# Mutating an antibody Fv against a Chryseobacterium DUF5655 protein

Target, a DUF5655 domain-containing protein from Chryseobacterium: METITQHQKQFQYAEAYISDMLMLKNIFLETQHLKKADHSFGLPFLLAKNDREVIAFASLIVNEKEKISFKIYDKNSMTEAEKRNFSSRAERYCRNNQTPNFQDPEQLKSSISSMISWLNTE

Starting Fv, with heavy (H:) and light (L:) chains each numbered sequentially: VH: EVQLVQSGAEVKKPGSSVKVSCKASGGIFRDSLISWVRQAPGQGLEWMGGIIIVYGTTNYAQKFQGRVTITADESTSTAYMELSSLRSEDTAVYYCARENMRVVKIDNGSWGQGTLVTVSS VL: NFMLTQPHSVSESPGKTVTISCTRSSGKFYPFFLYWYQQRPGSAPTTVIYRGKFRPSGVPDRFSGSIDSSSNSASLTISGLKTEDEADYYCQSLDSSLKYTVFGGGTKLTVL

All structures and binding effects here are computed predictions, not experimental findings.

## 1. H:V103I/H:V104T/H:K105R

The CDR-H3 variant H:V103I/H:V104T/H:K105R is expected to bind about as well as the starting design, which remains the current lead.

H:Ile103 keeps the backbone hydrogen bond to target Ala16, while its packing shifts from target Tyr17 toward Ala16 and Met115. H:Thr104 still meets target Leu43, Phe45 and Phe102 but loses Leu60, and H:Arg105 gives up a faint contact with target Thr99. These mutations could be individually neutral or could offset one another.

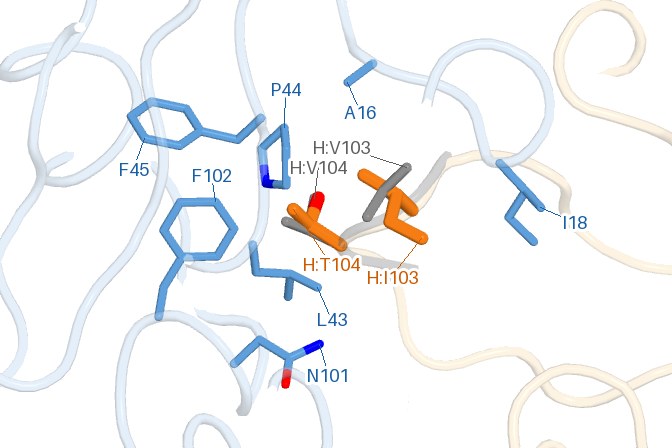
H:V103I/H:V104T, with old side chains in gray, new ones in orange, and target residues including Ala16, Leu43 and Phe45 in blue. The close-ups each come from a single predicted structure, whose polar contacts are dashed; the text counts only contacts that most of the models share.

## 2. H:Y55R

With H:Y55R in CDR-H2, the modelled complex stays about as strong as before, and the current lead stands.

The hydrogen bond from H:Tyr55 to target Asp20 becomes a salt bridge. The cost of stripping water from the charges may cancel their attraction, or this contact may simply matter little.

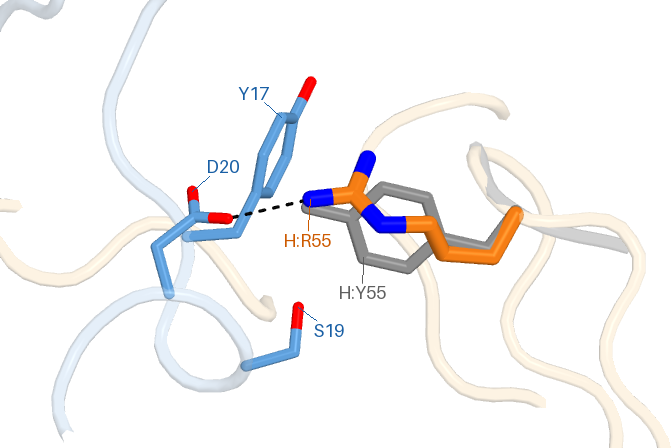
H:Y55R beside target Tyr17, Ser19 and Asp20.

## 3. L:Y30F

The CDR-L1 mutant L:Y30F is classified as affinity-enhancing in the prediction and becomes the current lead.

Both rings rest against target Trp118 and Thr121, and a backbone hydrogen bond appears between L:Ser96 and target Trp118. Removing the hydroxyl may let the ring settle more comfortably against the tryptophan, though its unchanged partners leave the cause uncertain.

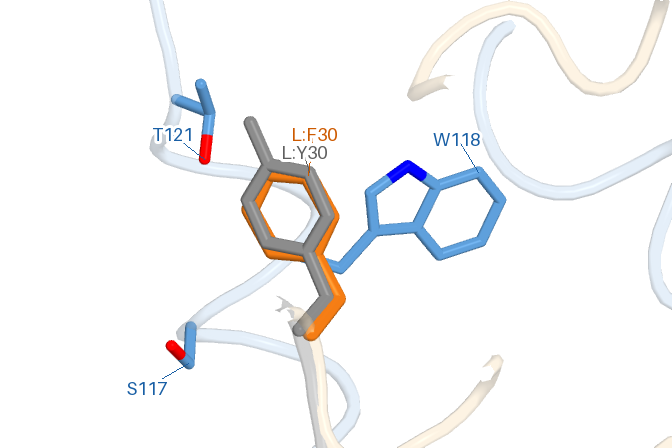
L:Y30F beside target Ser117, Trp118 and Thr121.

## 4. H:I52N

For H:I52N in CDR-H2, predicted binding moves in neither direction, so the mutation is not kept.

H:Ile52 only grazes target Ser19, whereas asparagine hydrogen-bonds to it. Elsewhere, the bond between L:Ser96 and target Trp118 disappears. A new hydrogen bond often just replaces one to water, which could explain the lack of gain.

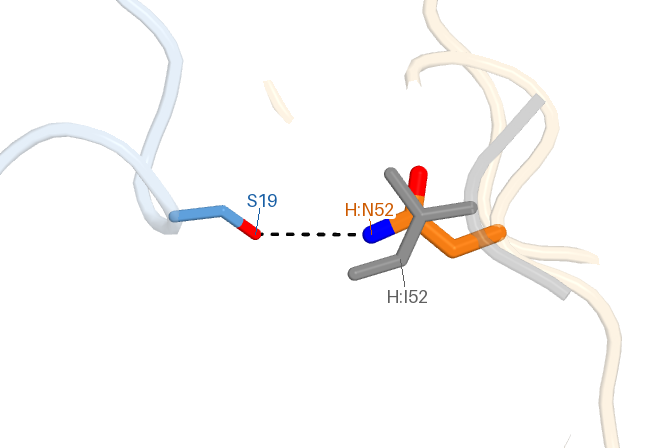
H:I52N beside target Ser19.

## 5. H:R30S/H:V54W/L:L98V

Predicted binding strength for H:R30S/H:V54W/L:L98V is far lower than for the current lead, and the variant is dropped.

H:Ser30 in CDR-H1 skims target Tyr17 as arginine does, and H:Trp54 in CDR-H2 takes over valine's packing against that ring. L:Val98 in CDR-L3 retains target Ile18 and Trp118. The contacts therefore do not explain the loss. Tryptophan may crowd the site, or the shorter valine may fill its space poorly, but no mutation can be blamed individually.

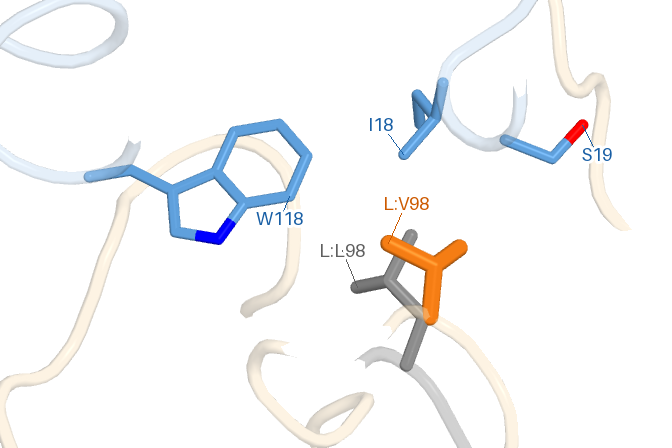
L:L98V beside target Ile18, Ser19 and Trp118.

## 6. H:D31Y

H:D31Y in CDR-H1 is expected to weaken the complex and is not carried forward.

Tyrosine removes a negative charge near target Glu15 and still lies against target Tyr17, but it lacks aspartate's hydrogen bond to that residue. H:Met101 also loses its packing against target Ile18. These losses apparently outweigh the gains at H:Lys105, which forms a salt bridge with target Glu15 and meets target Tyr93.

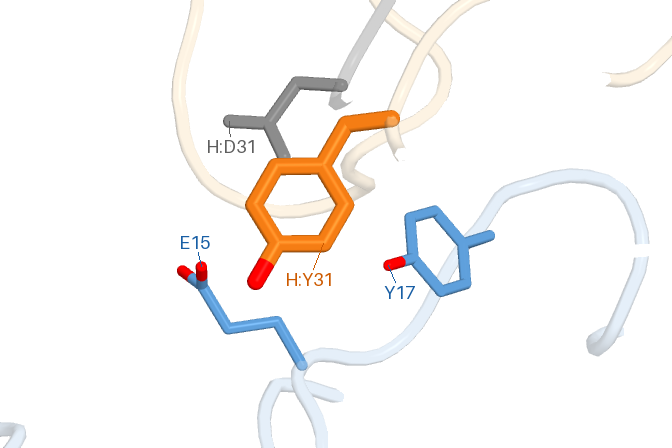
H:D31Y beside target Glu15 and Tyr17.

## 7. H:V104T

Owing to H:V104T in CDR-H3, the complex is predicted to strengthen, and this variant becomes the current lead.

Threonine preserves valine's packing against target Leu43, Phe45 and Phe102 and its backbone hydrogen bond to target Asn101. H:Ile106 gains contact with target Gln107, while L:Ser96 loses its bond to target Trp118. Threonine has valine's branched shape with a hydroxyl replacing one methyl, which may suit a hydrophobic patch with a polar edge.

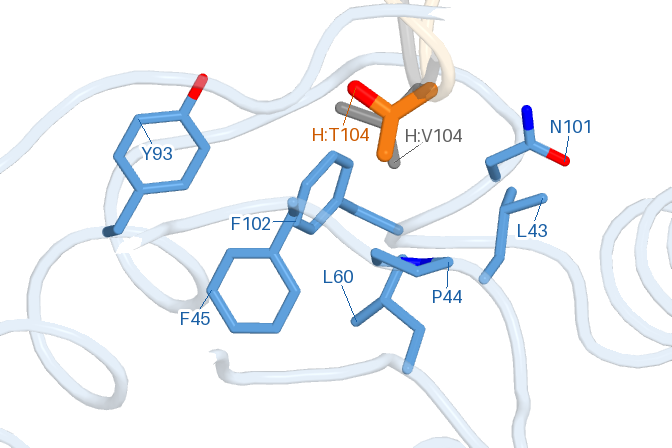
H:V104T among target Leu43, Phe45, Asn101 and Phe102.

## 8. H:I106L/H:N108P/L:F32I

The mutant H:I106L/H:N108P/L:F32I is computed to be affinity-enhancing, and all three mutations enter the current lead.

In CDR-H3, H:Leu106 keeps target Gln107 but releases Asn101. Neither H:Asn108 nor its replacement makes a lasting target contact, so any effect of proline is probably on loop shape. In CDR-L1, L:Ile32 keeps target Ser114 and trades Ile18 and Met115 for Trp118. H:Val103 now also reaches target Pro44, and L:Phe30 reaches target Ser117. The loops may seat better overall, but the gain cannot be assigned to one mutation.

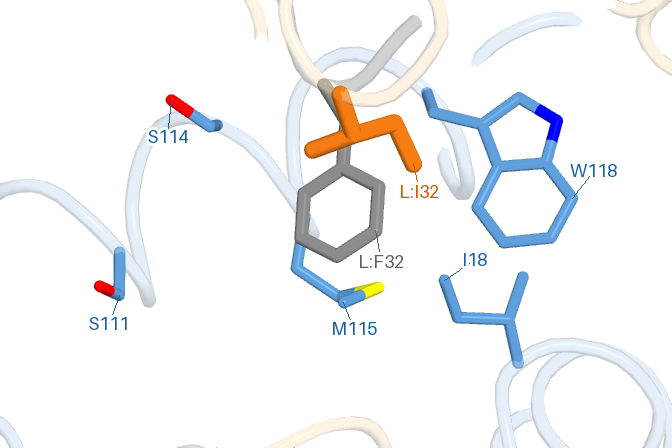
L:F32I among target Ile18, Ser114, Met115 and Trp118.

## 9. H:D31Y

On the updated lead, H:D31Y sends predicted binding sharply downward, so aspartate stays.

H:Tyr31 now hydrogen-bonds to target Glu15 and retains packing against target Tyr17, but again forfeits the hydrogen bond to that tyrosine. H:Arg102 loses its bond to target Tyr93, while L:Ser96 regains its bond to target Trp118. Both tests suggest that aspartate's small size and hydrogen bond matter more than relieving a nearby like charge.

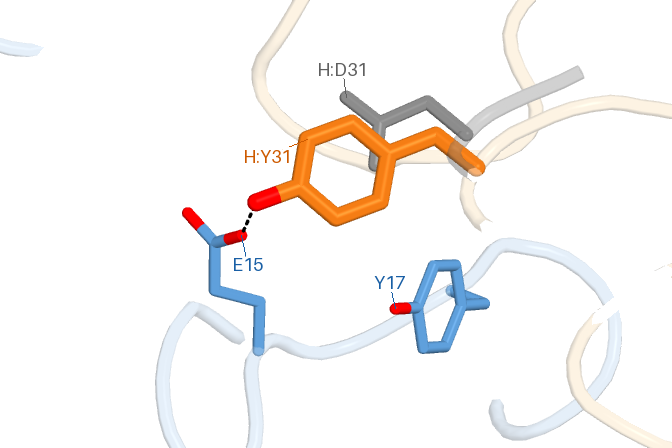
H:D31Y with target Glu15 and Tyr17.

## 10. H:L106P

Modelled binding for the CDR-H3 variant H:L106P seems weaker than for the current lead, which keeps leucine.

Proline gives up the packing against target Gln107 and only brushes Asn101. In the same loop, H:Arg102 loses its bond to target Tyr93 and H:Val103 loses target Pro44. Light-chain gains at target Ile18 and Trp118 do not compensate. Proline's short reach and restricted backbone may both contribute.

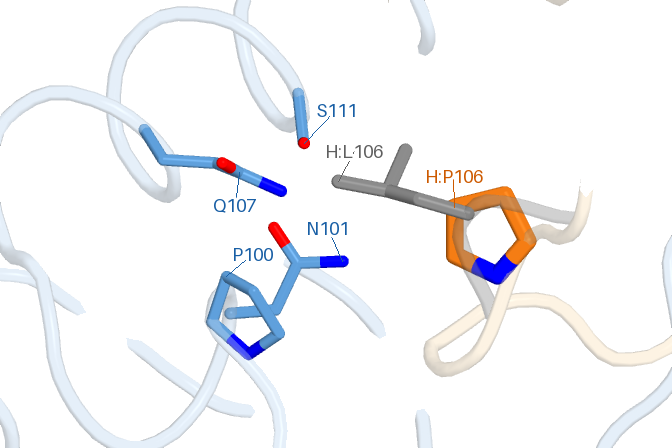
H:L106P near target Pro100, Asn101 and Gln107.

## 11. H:R102P

H:R102P in CDR-H3 is expected to weaken the complex greatly and is discarded.

Proline still touches target Glu15 and Tyr17, but it cannot supply arginine's salt bridge to Glu15 or hydrogen bond to Tyr93. Packing also rearranges around target Tyr17, Ser19 and Asp20. The lost polar contacts are a likely cause, and proline may also strain a segment whose flanking residues pair with the target backbone.

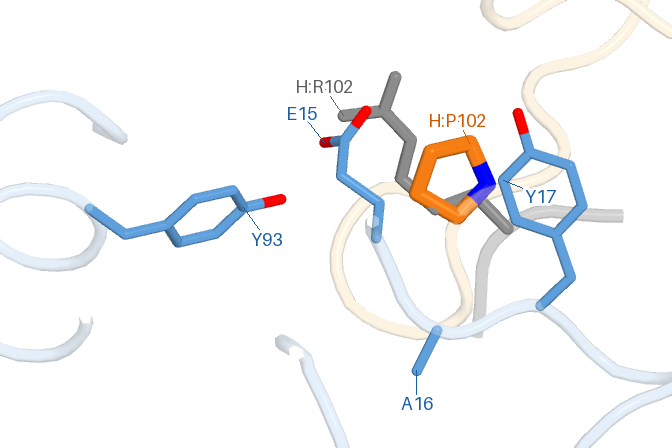
H:R102P among target Glu15, Ala16, Tyr17 and Tyr93.

## 12. H:V103I

Owing to H:V103I in CDR-H3, the modelled complex weakens, and the current lead is unchanged.

Isoleucine holds the backbone bond to target Ala16 and reaches target Met115, but loses Tyr17, Ile18 and Pro44. One extra carbon seems enough to disturb a closely fitted site. This cost may have masked the benefit of H:V104T in variant 1, although the surrounding sequence differs.

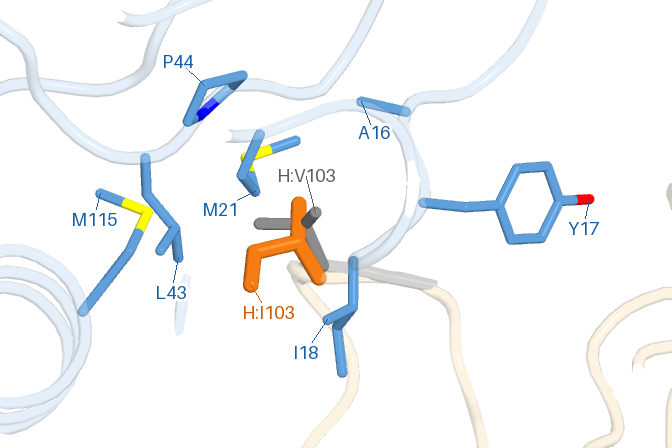
H:V103I among target Ala16, Tyr17, Ile18, Pro44 and Met115.

## 13. H:Y55G

The prediction classes the CDR-H2 mutant H:Y55G as affinity-neutral, and it is not adopted.

Glycine loses tyrosine's packing against target Ser19 and Asp20, along with the hydrogen bond to Asp20, while H:Leu106 picks up target Asn101. Since tyrosine, arginine and glycine fare alike, this position probably contributes little despite its contacts.

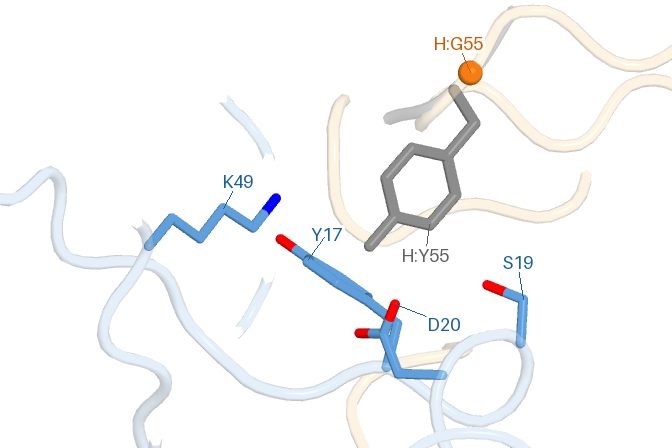
H:Y55G near target Tyr17, Ser19, Asp20 and Lys49.

## 14. H:I52V

For H:I52V in CDR-H2, computed binding shows no clear shift, and isoleucine remains.

Both side chains make only glancing contact with target Ser19, and L:Leu98 loses its packing against that serine. Together with variant 4, this suggests a tolerant position at the rim of the interface.

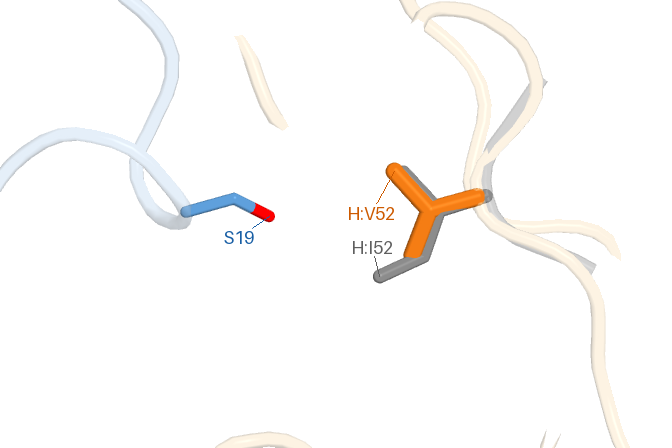
H:I52V beside target Ser19.

## 15. L:R51N

Predicted binding strength for the CDR-L2 variant L:R51N seems level with the current lead, which is retained.

L:Arg51 scarcely reaches target Ile18, and asparagine has no persistent partner on the target. With no salt bridge to the target at stake, there is probably little to lose.

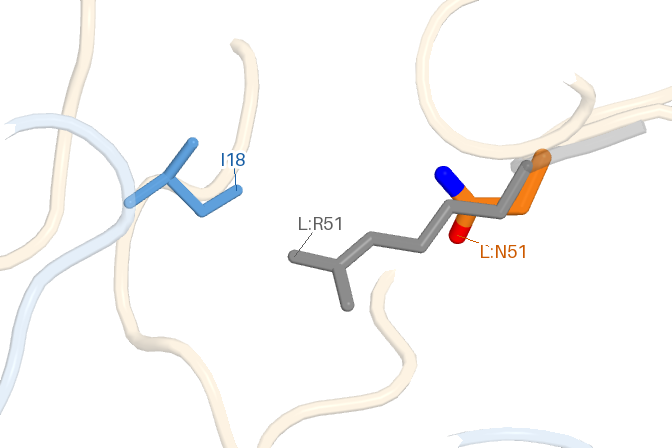
L:R51N near target Ile18.

## 16. H:E99I/L:F30Y/L:F54Y

H:E99I/L:F30Y/L:F54Y is expected to leave the strength of the complex about the same and is not carried forward.

In CDR-H3, neither H:Glu99 nor isoleucine engages the target steadily. L:Tyr30 keeps its packing and adds a hydrogen bond to target Thr121, while L:Tyr54 in CDR-L2 adds bonds to target Gln107 and Ser110. The bond between L:Ser96 and target Trp118 also returns. The new bonds may merely repay the cost of displacing water. Alternatively, reversing the favorable L:Y30F may offset a gain from the other mutations.

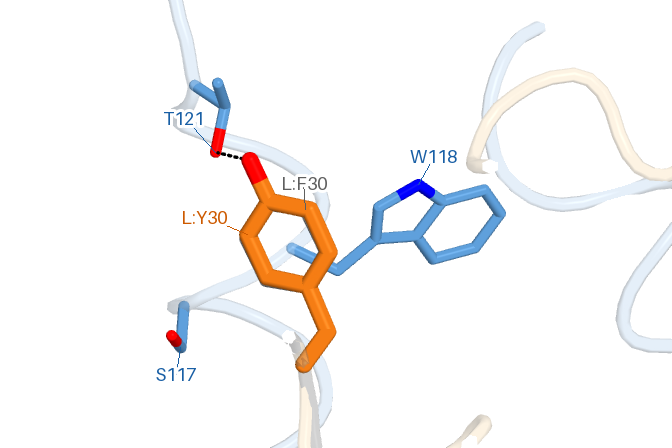
L:F30Y beside target Ser117, Trp118 and Thr121.

## 17. H:V103M

With H:V103M in CDR-H3, the complex is predicted to weaken, so valine stays.

Methionine retains target Ile18, Met21 and Leu43 and extends to Met115. It loses packing against target Ala16, Tyr17 and Pro44, as well as the backbone bond to Ala16. As with isoleucine, a larger side chain appears to gain reach at the expense of close fit.

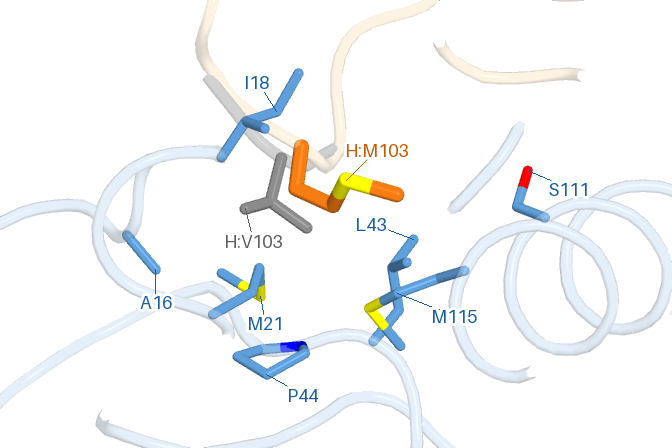
H:V103M among target Ala16, Ile18, Met21, Leu43 and Met115.

## Final design

The best design is variant 8, which carries H:V104T/H:I106L/H:N108P/L:Y30F/L:F32I. It is predicted to bind far better than the starting Fv, and its interface is modelled with confidence.

Final sequence: VH: EVQLVQSGAEVKKPGSSVKVSCKASGGIFRDSLISWVRQAPGQGLEWMGGIIIVYGTTNYAQKFQGRVTITADESTSTAYMELSSLRSEDTAVYYCARENMRVTKLDPGSWGQGTLVTVSS VL: NFMLTQPHSVSESPGKTVTISCTRSSGKFFPIFLYWYQQRPGSAPTTVIYRGKFRPSGVPDRFSGSIDSSSNSASLTISGLKTEDEADYYCQSLDSSLKYTVFGGGTKLTVL

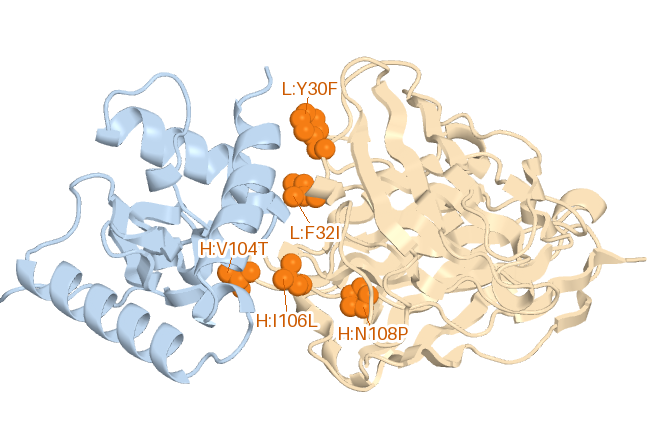
The final complex, with the target in pale blue, the binder in pale orange and the side chains that differ from the start as orange spheres.

## What this target wants from a binder

The predictions favor an interface built around CDR-H3, with H:Met101 and H:Val103 pairing backbone to backbone with target Ile18 and Ala16. H:Arg102 supplies a long, positive side chain for target Glu15 and Tyr93. Compact, hydrophobic H:Val103 suits the site around target Met21 and Leu43, and H:Thr104 is preferred to valine beside target Phe45 and Asn101. Nearby, small, polar H:Asp31 is favored for its apparent fit with target Tyr17.

On the light chain, the predictions favor hydrophobic side chains around target Trp118, supplied by L:Phe30, L:Ile32, L:Phe33 and L:Leu98. Of these, only L:Phe30 is tested alone. L:Ile32 is supported as part of a set with H:Pro108 and H:Leu106, the latter resting against target Gln107.

The predictions disfavor enlarging H:Val103, replacing H:Arg102 or H:Leu106 with proline, replacing H:Asp31 with tyrosine, and combining H:R30S/H:V54W/L:L98V. H:Ile52, H:Tyr55 and L:Arg51 tolerate the substitutions tried, but new polar contacts with target Ser19 or Asp20 bring no predicted gain.